The surface this nanobody covered was a patch of helix and loop on the large ribosomal subunit protein uL22 from a Cloacimonadota bacterium. Its helices offered a cluster of isoleucines and valines, and the loops beside them carried several charged side chains.

The target sequence was: MEGKCVSRFVRISPAKARRVANLVKDKDVITAIAMLEQIPNSAANPIRKAIKSAVSNIISQAGEIKVKEEDIILISIKVDTGSFKFMKRLRPRAMGRADVIKHRTSHISVIVAEKEEKEA

The starting nanobody was: QVQLQESGGGLVQPGGSLRLSCAASGFVDGITSERWYRQAPGEEREFVAFIFIALEITNYADSVKGRFTISRDNGKNTLYLQMNSLKPEDTAVYFCVARDRPGYESWGQGTQVTVSS

In silico complex, binder last:
Amino acid sequence: MEGKCVSRFVRISPAKARRVANLVKDKDVITAIAMLEQIPNSAANPIRKAIKSAVSNIISQAGEIKVKEEDIILISIKVDTGSFKFMKRLRPRAMGRADVIKHRTSHISVIVAEKEEKEA
Amino acid sequence: QVQLQESGGGLVQPGGSLRLSCAASGFVDGITSERWYRQAPGEEREFVAFIFIALEITNYADSVKGRFTISRDNGKNTLYLQMNSLKPEDTAVYFCVARDRPGYESWGQGTQVTVSS
């Protein structure tokens, strides 16, 4: 049983998000969430939320009685560059001219799945 | 094992609120998820709300979404159910259930909630 979450146009740089994603890939979701809570990087929150949403999708499909949270692992976490979205800001000081500030966004894709094991 | 004690039930008017508590004792460190069930007289037991403790992921029956909130104070090992906008059909005995890592379930004895004019 797999759960998926795609968070589009997250206001975080792809490079920053990828660094955090790489720290937690291939871990069980309890471990991943605990690690993300201790990471001060601003990308930790969007990734943590995406993981929780993916787990909630497993619960919606299988029902909470059949799902053990300790058996859920990260299968995939990918960060793609999002296009510039509507973001416009004038520089607040005279630095020669007014500039439009563009903010990079990220698409965060998470897949989680239950471990393949027999019930005890 | 784990012992569960519900409290907070009572009589309330339609539209009112109650907060149920479920205090866990015994081998509480092994508890991984908790949930509330309810049972009206002559009816089958019905799922109400669920929480994964470590992940803090919750789920609700459609009949209570937006009105009920499950939460947990991990320091006190106490599960809560905040029930708002209560309706007569919410009248039931409410049970808390704890599930541990091996999968064993412990049930409380239940607390009566009555919603009546």

Residues are numbered sequentially along each chain, without an antibody numbering scheme. All structures and binding effects here came from computation, and none was measured. Each design mutated the reference, meaning the best nanobody so far, and was compared with it.

The first design examined Arg99Ser, and predicted binding was diminished. In the reference, this CDR3 arginine hydrogen-bonded to the backbone of target Ile65, although it also sat near the like charge of target Lys68. Serine removed that possible repulsion but was probably too short to reach the backbone. The mutant could not be placed on the target with confidence.

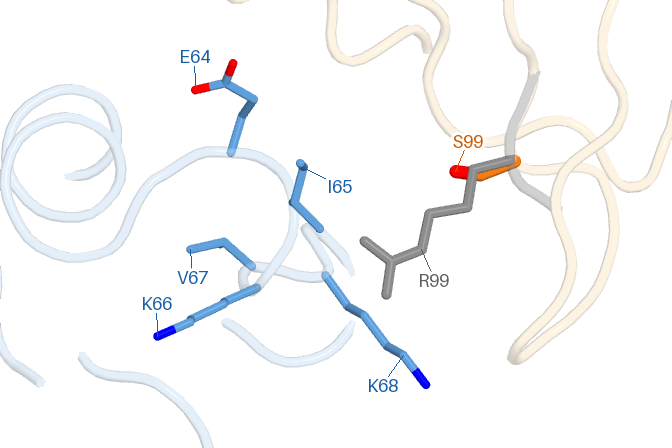
Arg99Ser laid onto the reference pose near target Ile65 and Lys68, with the old side chain in gray, the new one in orange and target residues in blue. Throughout, dashed lines are the polar contacts of just the one model drawn; some don't hold up in repeat predictions, and the text doesn't count them.

Glu105Asp probably made a worse binder. This CDR3 glutamate had no steady contact with the target, yet shortening it by one carbon left the binding pose uncertain. The contacts did not explain why.

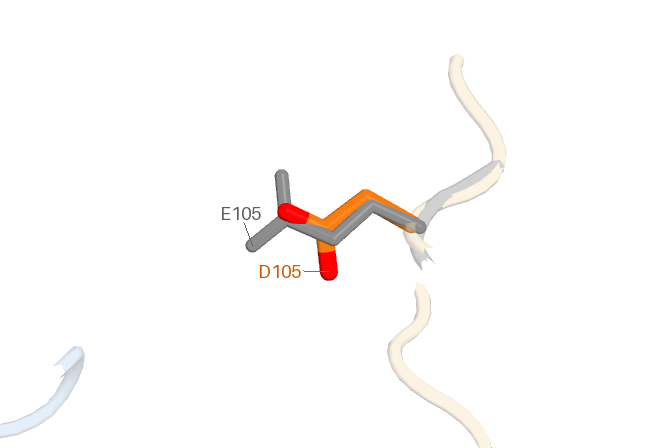
Glu105Asp laid onto the reference pose, with no target residue close enough to draw.

Arg99Lys came out behind the reference in the prediction. Lysine kept the positive charge and much of the length of the arginine that had reached the backbone of target Ile65, but no reliable pose emerged. Charge alone was apparently insufficient, and arginine's flat guanidinium group may have offered better hydrogen-bonding geometry.

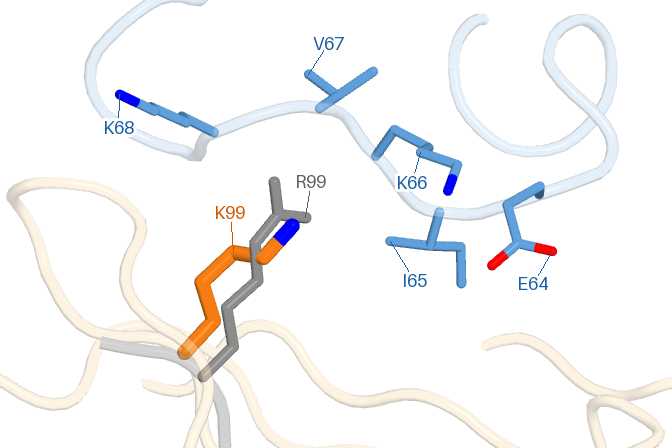
Arg99Lys beside the target loop from Glu64 to Lys68.

What Ile57Leu did, basically, was leave predicted binding as it was. The CDR2 isoleucine had rested against Lys52, Val55 and Ser56 on a target helix. Leucine has the same size and a similarly greasy character, which could explain the tie. Its placement was uncertain, however, so the reference stayed unchanged.

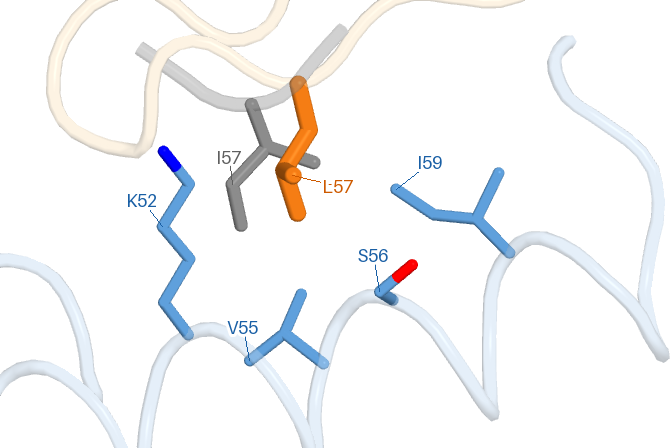
Ile57Leu next to target Lys52, Val55, Ser56 and Ile59.

The next design combined Phe52Asn + Ala54Arg in CDR2, and modelled binding was weakened. Phe52 had packed against target Ile59, Val67 and Glu69, while Ala54 touched target Ile30 and made a backbone hydrogen bond to Glu69. The mutant had no dependable pose. Losing an aromatic ring and putting a long, charged side chain beside an isoleucine were both plausible costs, but they could not be separated.

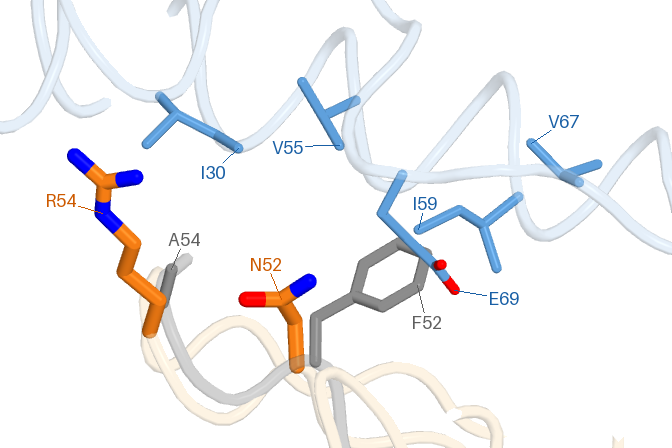
Phe52Asn + Ala54Arg with target Ile30, Val55, Ile59, Val67 and Glu69.

Arg35Tyr + Glu56Gln was likely a poorer binder. In the nanobody, Arg35 of CDR1 had no lasting target contact, and Glu56 of CDR2 only grazed target Lys52. Removing both charges left the complex ill defined. A weak attraction to that lysine may have been lost, but such sparse contacts explained little.

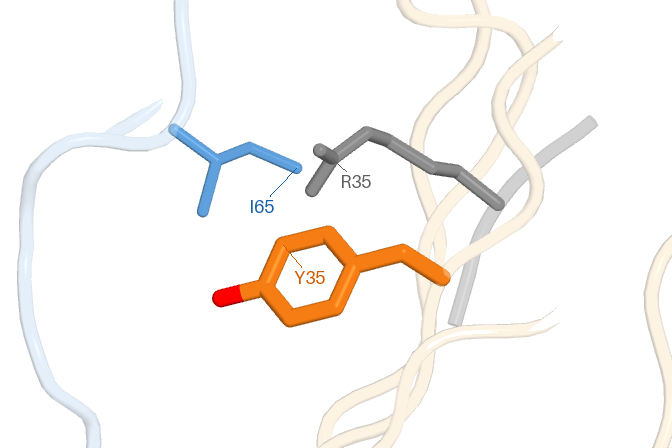
Arg35Tyr near target Ile65.

Arg99Val was predicted to trail the reference. Valine's short, branched hydrocarbon side chain could not replace arginine's hydrogen bond to the backbone of target Ile65, and no clear pose was found. As with serine, removing the positive charge near target Lys68 brought no net benefit.

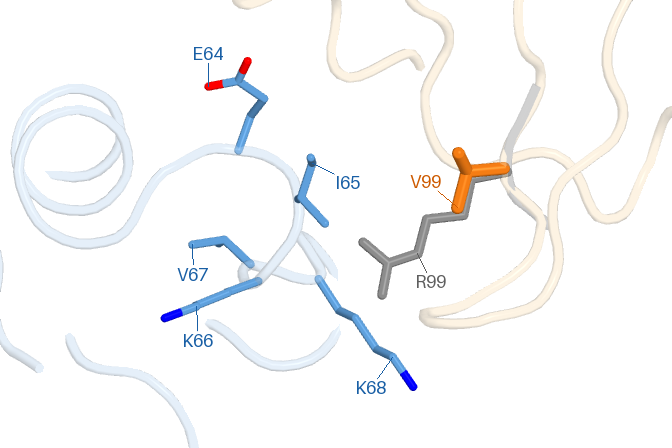
Arg99Val laid onto the reference pose beside target residues Glu64 to Lys68.

The effect of Leu55Arg was to reduce computed binding. This CDR2 leucine had nestled against target Val29, Ile30, Ile33 and Glu69, with its backbone hydrogen-bonded to target Lys52 and Glu69. Arginine brought a charge into a largely hydrophobic site, and the mutant lacked a convincing pose. The site seemed to need leucine's particular fit, and the nearby glutamate offered no evident compensation.

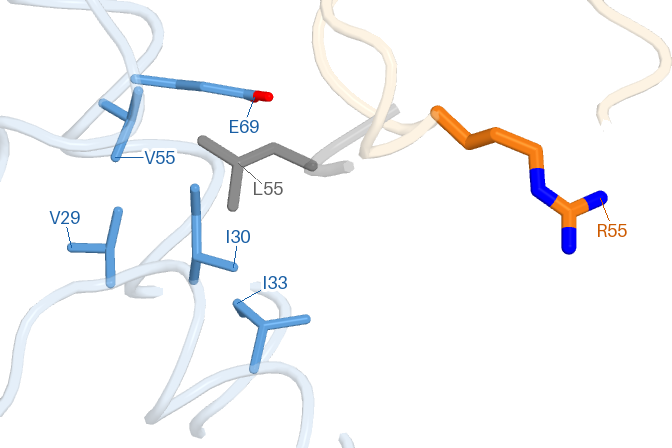
Leu55Arg laid onto the reference pose among target Val29, Ile30, Ile33, Val55 and Glu69.

With Leu55Lys + Ile57Glu, predicted binding was diminished. The nanobody's Leu55 had covered target Val29, Ile30 and Ile33, and its Ile57 had lain along target Lys52, Val55 and Ser56. In principle the new lysine could pair with target Glu69 and the new glutamate with target Lys52, but the model settled on no trustworthy arrangement. Burying charges is costly, which may have counted against either mutation.

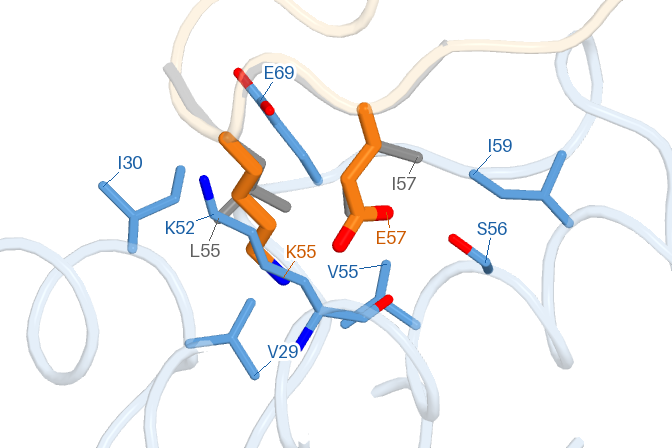
Leu55Lys + Ile57Glu laid onto the reference pose near target Val29, Ile30, Lys52, Val55, Ile59 and Glu69.

Leu55Ile, too, probably made a worse binder. Isoleucine was just as hydrophobic as the leucine that had packed on target Val29, Ile30 and Ile33, yet its pose was unresolved. It branches closer to the backbone, which may have disturbed the packing or the main-chain hydrogen bonds. Shape appeared to matter here as well as greasiness.

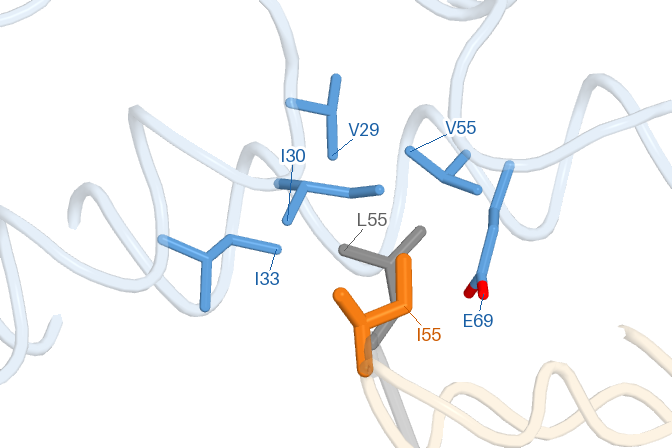
Leu55Ile with target Val29, Ile30, Ile33, Val55 and Glu69.

Arg35Gly + Arg99Asp finished behind the reference in the model. The nanobody's Arg35 had made no steady target contact, while its Arg99 had bonded to the backbone of target Ile65. Aspartate might have attracted target Lys68, but no secure pose resulted. The pair also made the nanobody more negative opposite a loop rich in glutamates, a possible penalty that could not be assigned to either mutation alone.

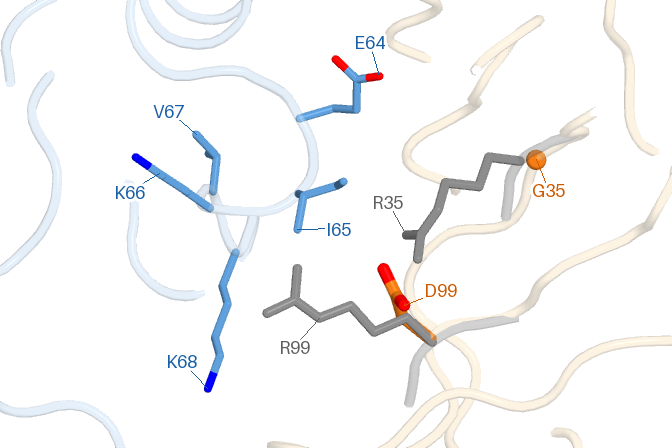
Arg35Gly + Arg99Asp laid onto the reference pose near target residues Glu64 to Lys68.

What Thr32Ile did was boost predicted binding by a large margin. The CDR1 threonine had only brushed target Glu69 and Glu70. Isoleucine packed against both and also reached target Ile30. Trading a hydroxyl for more hydrocarbon plausibly let it cover that isoleucine and the nonpolar stems of the glutamates.

The interface rearranged as well. The nanobody's Ser33 now packed against and hydrogen-bonded to target Glu69, and its Arg35 formed a salt bridge with the same residue. Meanwhile, its Phe52 left target Ile59 and Val67, and its Ala54 lost the backbone hydrogen bond to Glu69. The gain may therefore have reflected a better seating of the whole nanobody. This design became the reference.

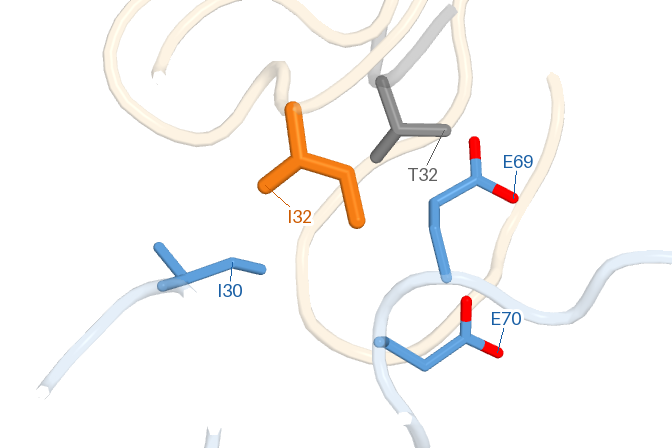
Thr32Ile beside target Ile30, Glu69 and Glu70.

Arg101Lys + Gly103Ala was examined next, and modelled binding fell. In CDR3, Arg101 had formed a salt bridge with target Asp28, packed on Ile30 and hydrogen-bonded to Thr31. Lysine lost these interactions and only skimmed target Glu70, which position 103 touched lightly as either glycine or alanine. The contacts pointed to the loss of arginine's broad, versatile tip, although the alanine could also have altered the loop.

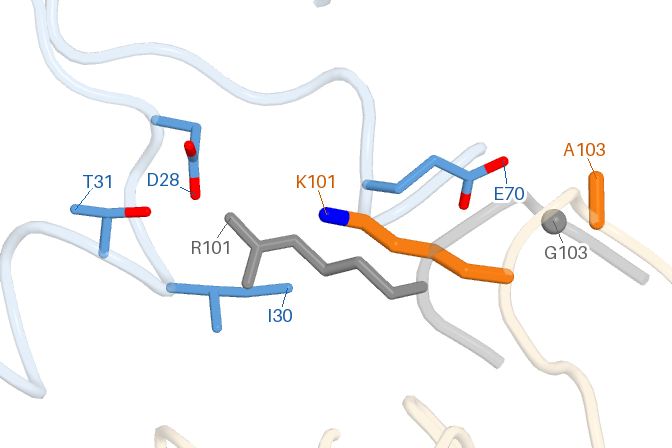
Arg101Lys + Gly103Ala with target Asp28, Ile30, Thr31 and Glu70.

Ile32Leu + Arg99Tyr was probably a far worse binder. The nanobody's Ile32 had packed on target Ile30, Glu69 and Glu70, and in this reference its Arg99 formed a salt bridge with Glu70. Leucine changed the shape of the packing side chain, tyrosine removed the charge, and the complex lost its well-defined pose. Either mutation, or both, could have caused the large drop.

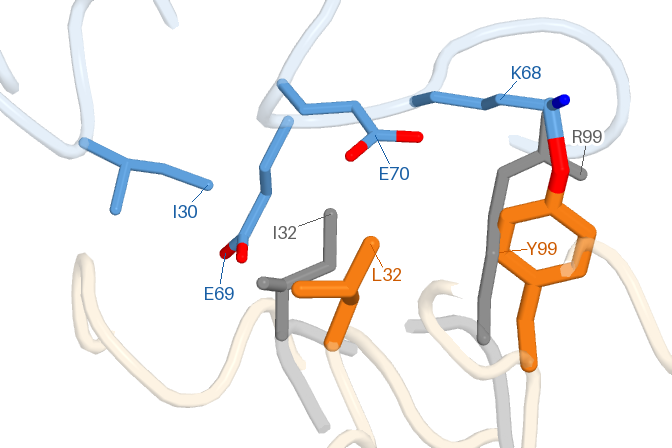
Ile32Leu + Arg99Tyr near target Ile30, Lys68, Glu69 and Glu70.

Ala54Pro + Tyr104Ile came out ahead of the reference in the prediction. In CDR2, Ala54 had lightly touched target Ile33, and proline made similarly faint contact with Ile30 and Ile33. Position 104 in CDR3 had no consistent target contact before or after. Proline may have stiffened its loop in a useful shape, but the contacts did not account for the gain, and neither mutation was tried alone. Both were carried into the new reference.

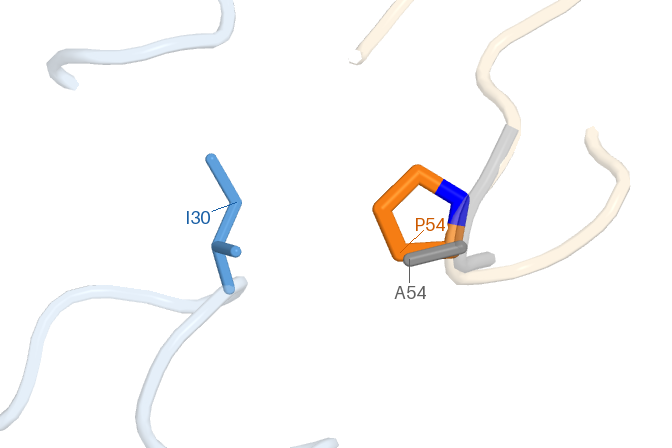
Ala54Pro next to target Ile30.

What Phe50Arg + Ile57Trp did was sharply reduce predicted binding. In CDR2, Phe50 had packed against target Ile59, Glu64 and Glu69, and Ile57 against target Lys52, Val55, Ser56 and Ile59. The mutant could not be positioned reliably. Arginine may have been a poor substitute for the nonpolar ring despite the neighbouring glutamates, and tryptophan may have been too bulky for the helix face. Their separate effects were unknown.

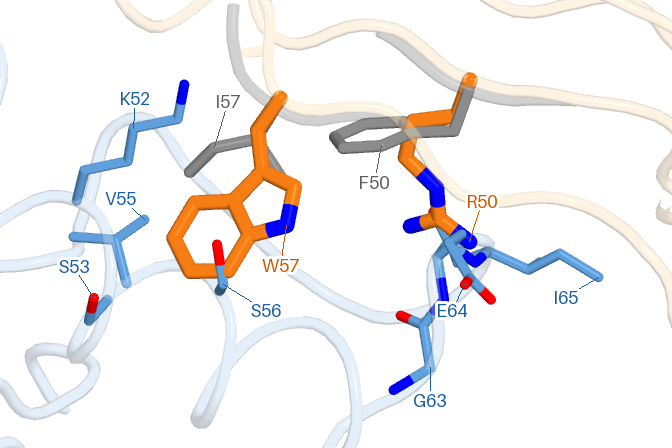
Phe50Arg + Ile57Trp laid onto the reference pose near target Lys52, Val55, Ser56, Glu64 and Ile65.

Phe50His was examined on its own, and computed binding was diminished. Histidine kept the contact with target Ile59 and added a hydrogen bond to Glu69, but lost phenylalanine's packing on Glu64 and Glu69. Elsewhere in the nanobody, Phe52 regained contact with target Ile59, while Ser33 stopped packing on Glu69, Arg35 lost a hydrogen bond to the backbone of Glu64, and Asn59 lost its own bond to Glu64. The smaller, more polar ring apparently gave up more than its new bond was worth.

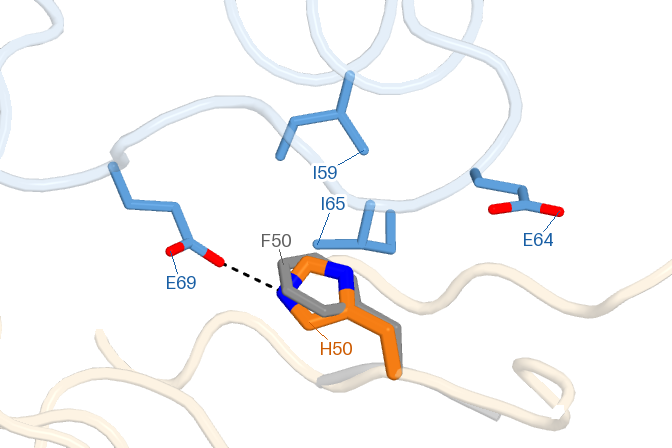
Phe50His with target Ile59, Glu64, Ile65 and Glu69.

The best design overall carried Thr32Ile + Ala54Pro + Tyr104Ile. It was predicted to bind far better than the starting nanobody, and its interface was modelled with confidence.

Its sequence was: QVQLQESGGGLVQPGGSLRLSCAASGFVDGIISERWYRQAPGEEREFVAFIFIPLEITNYADSVKGRFTISRDNGKNTLYLQMNSLKPEDTAVYFCVARDRPGIESWGQGTQVTVSS

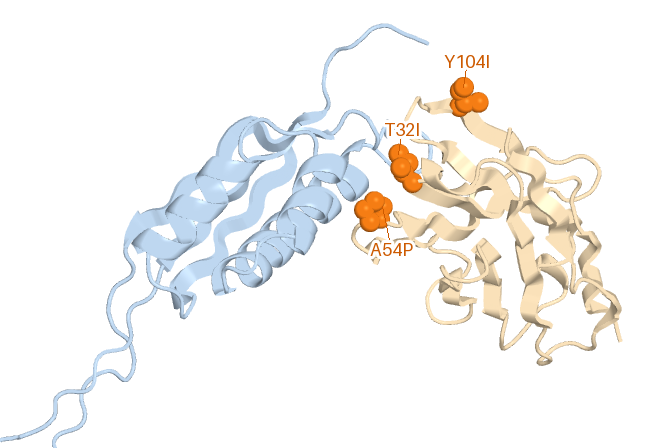
The whole final complex, with the target in pale blue, the nanobody in pale orange and the side chains that differ from the start as orange spheres.

The predictions favored a binder that covered the target's hydrophobic helix faces with well-fitted nonpolar side chains. Isoleucine at nanobody position 32, against target Ile30, Glu69 and Glu70, gave the clearest single gain. In the final model, the nanobody's Phe52 lay on target Val29, Ile30, Val55 and Glu69, and its Leu55 on target Ile33, Lys52 and Val55. Position 50 preferred phenylalanine against target Ile59, Glu64 and Glu69, while position 57 suited isoleucine, or perhaps leucine, along the helix. Framework Phe47 added packing on target Glu64 and Ile65. Proline at 54 and isoleucine at 104 were favored as a pair.

Around that core, the predictions favored arginines facing the target's acidic residues: nanobody Arg35 with Glu69, Arg99 with Glu70, and Arg101 with Asp28. The nanobody's Ser33 and Asn59 supplied hydrogen bonds to target Glu69 and Glu64, respectively. The changes to avoid were charged or polar replacements for the hydrophobic CDR2 contacts, and loss of those arginines, even to lysine. Conservative swaps also called for care, since both Leu55Ile and Glu105Asp lowered predicted binding on the starting nanobody.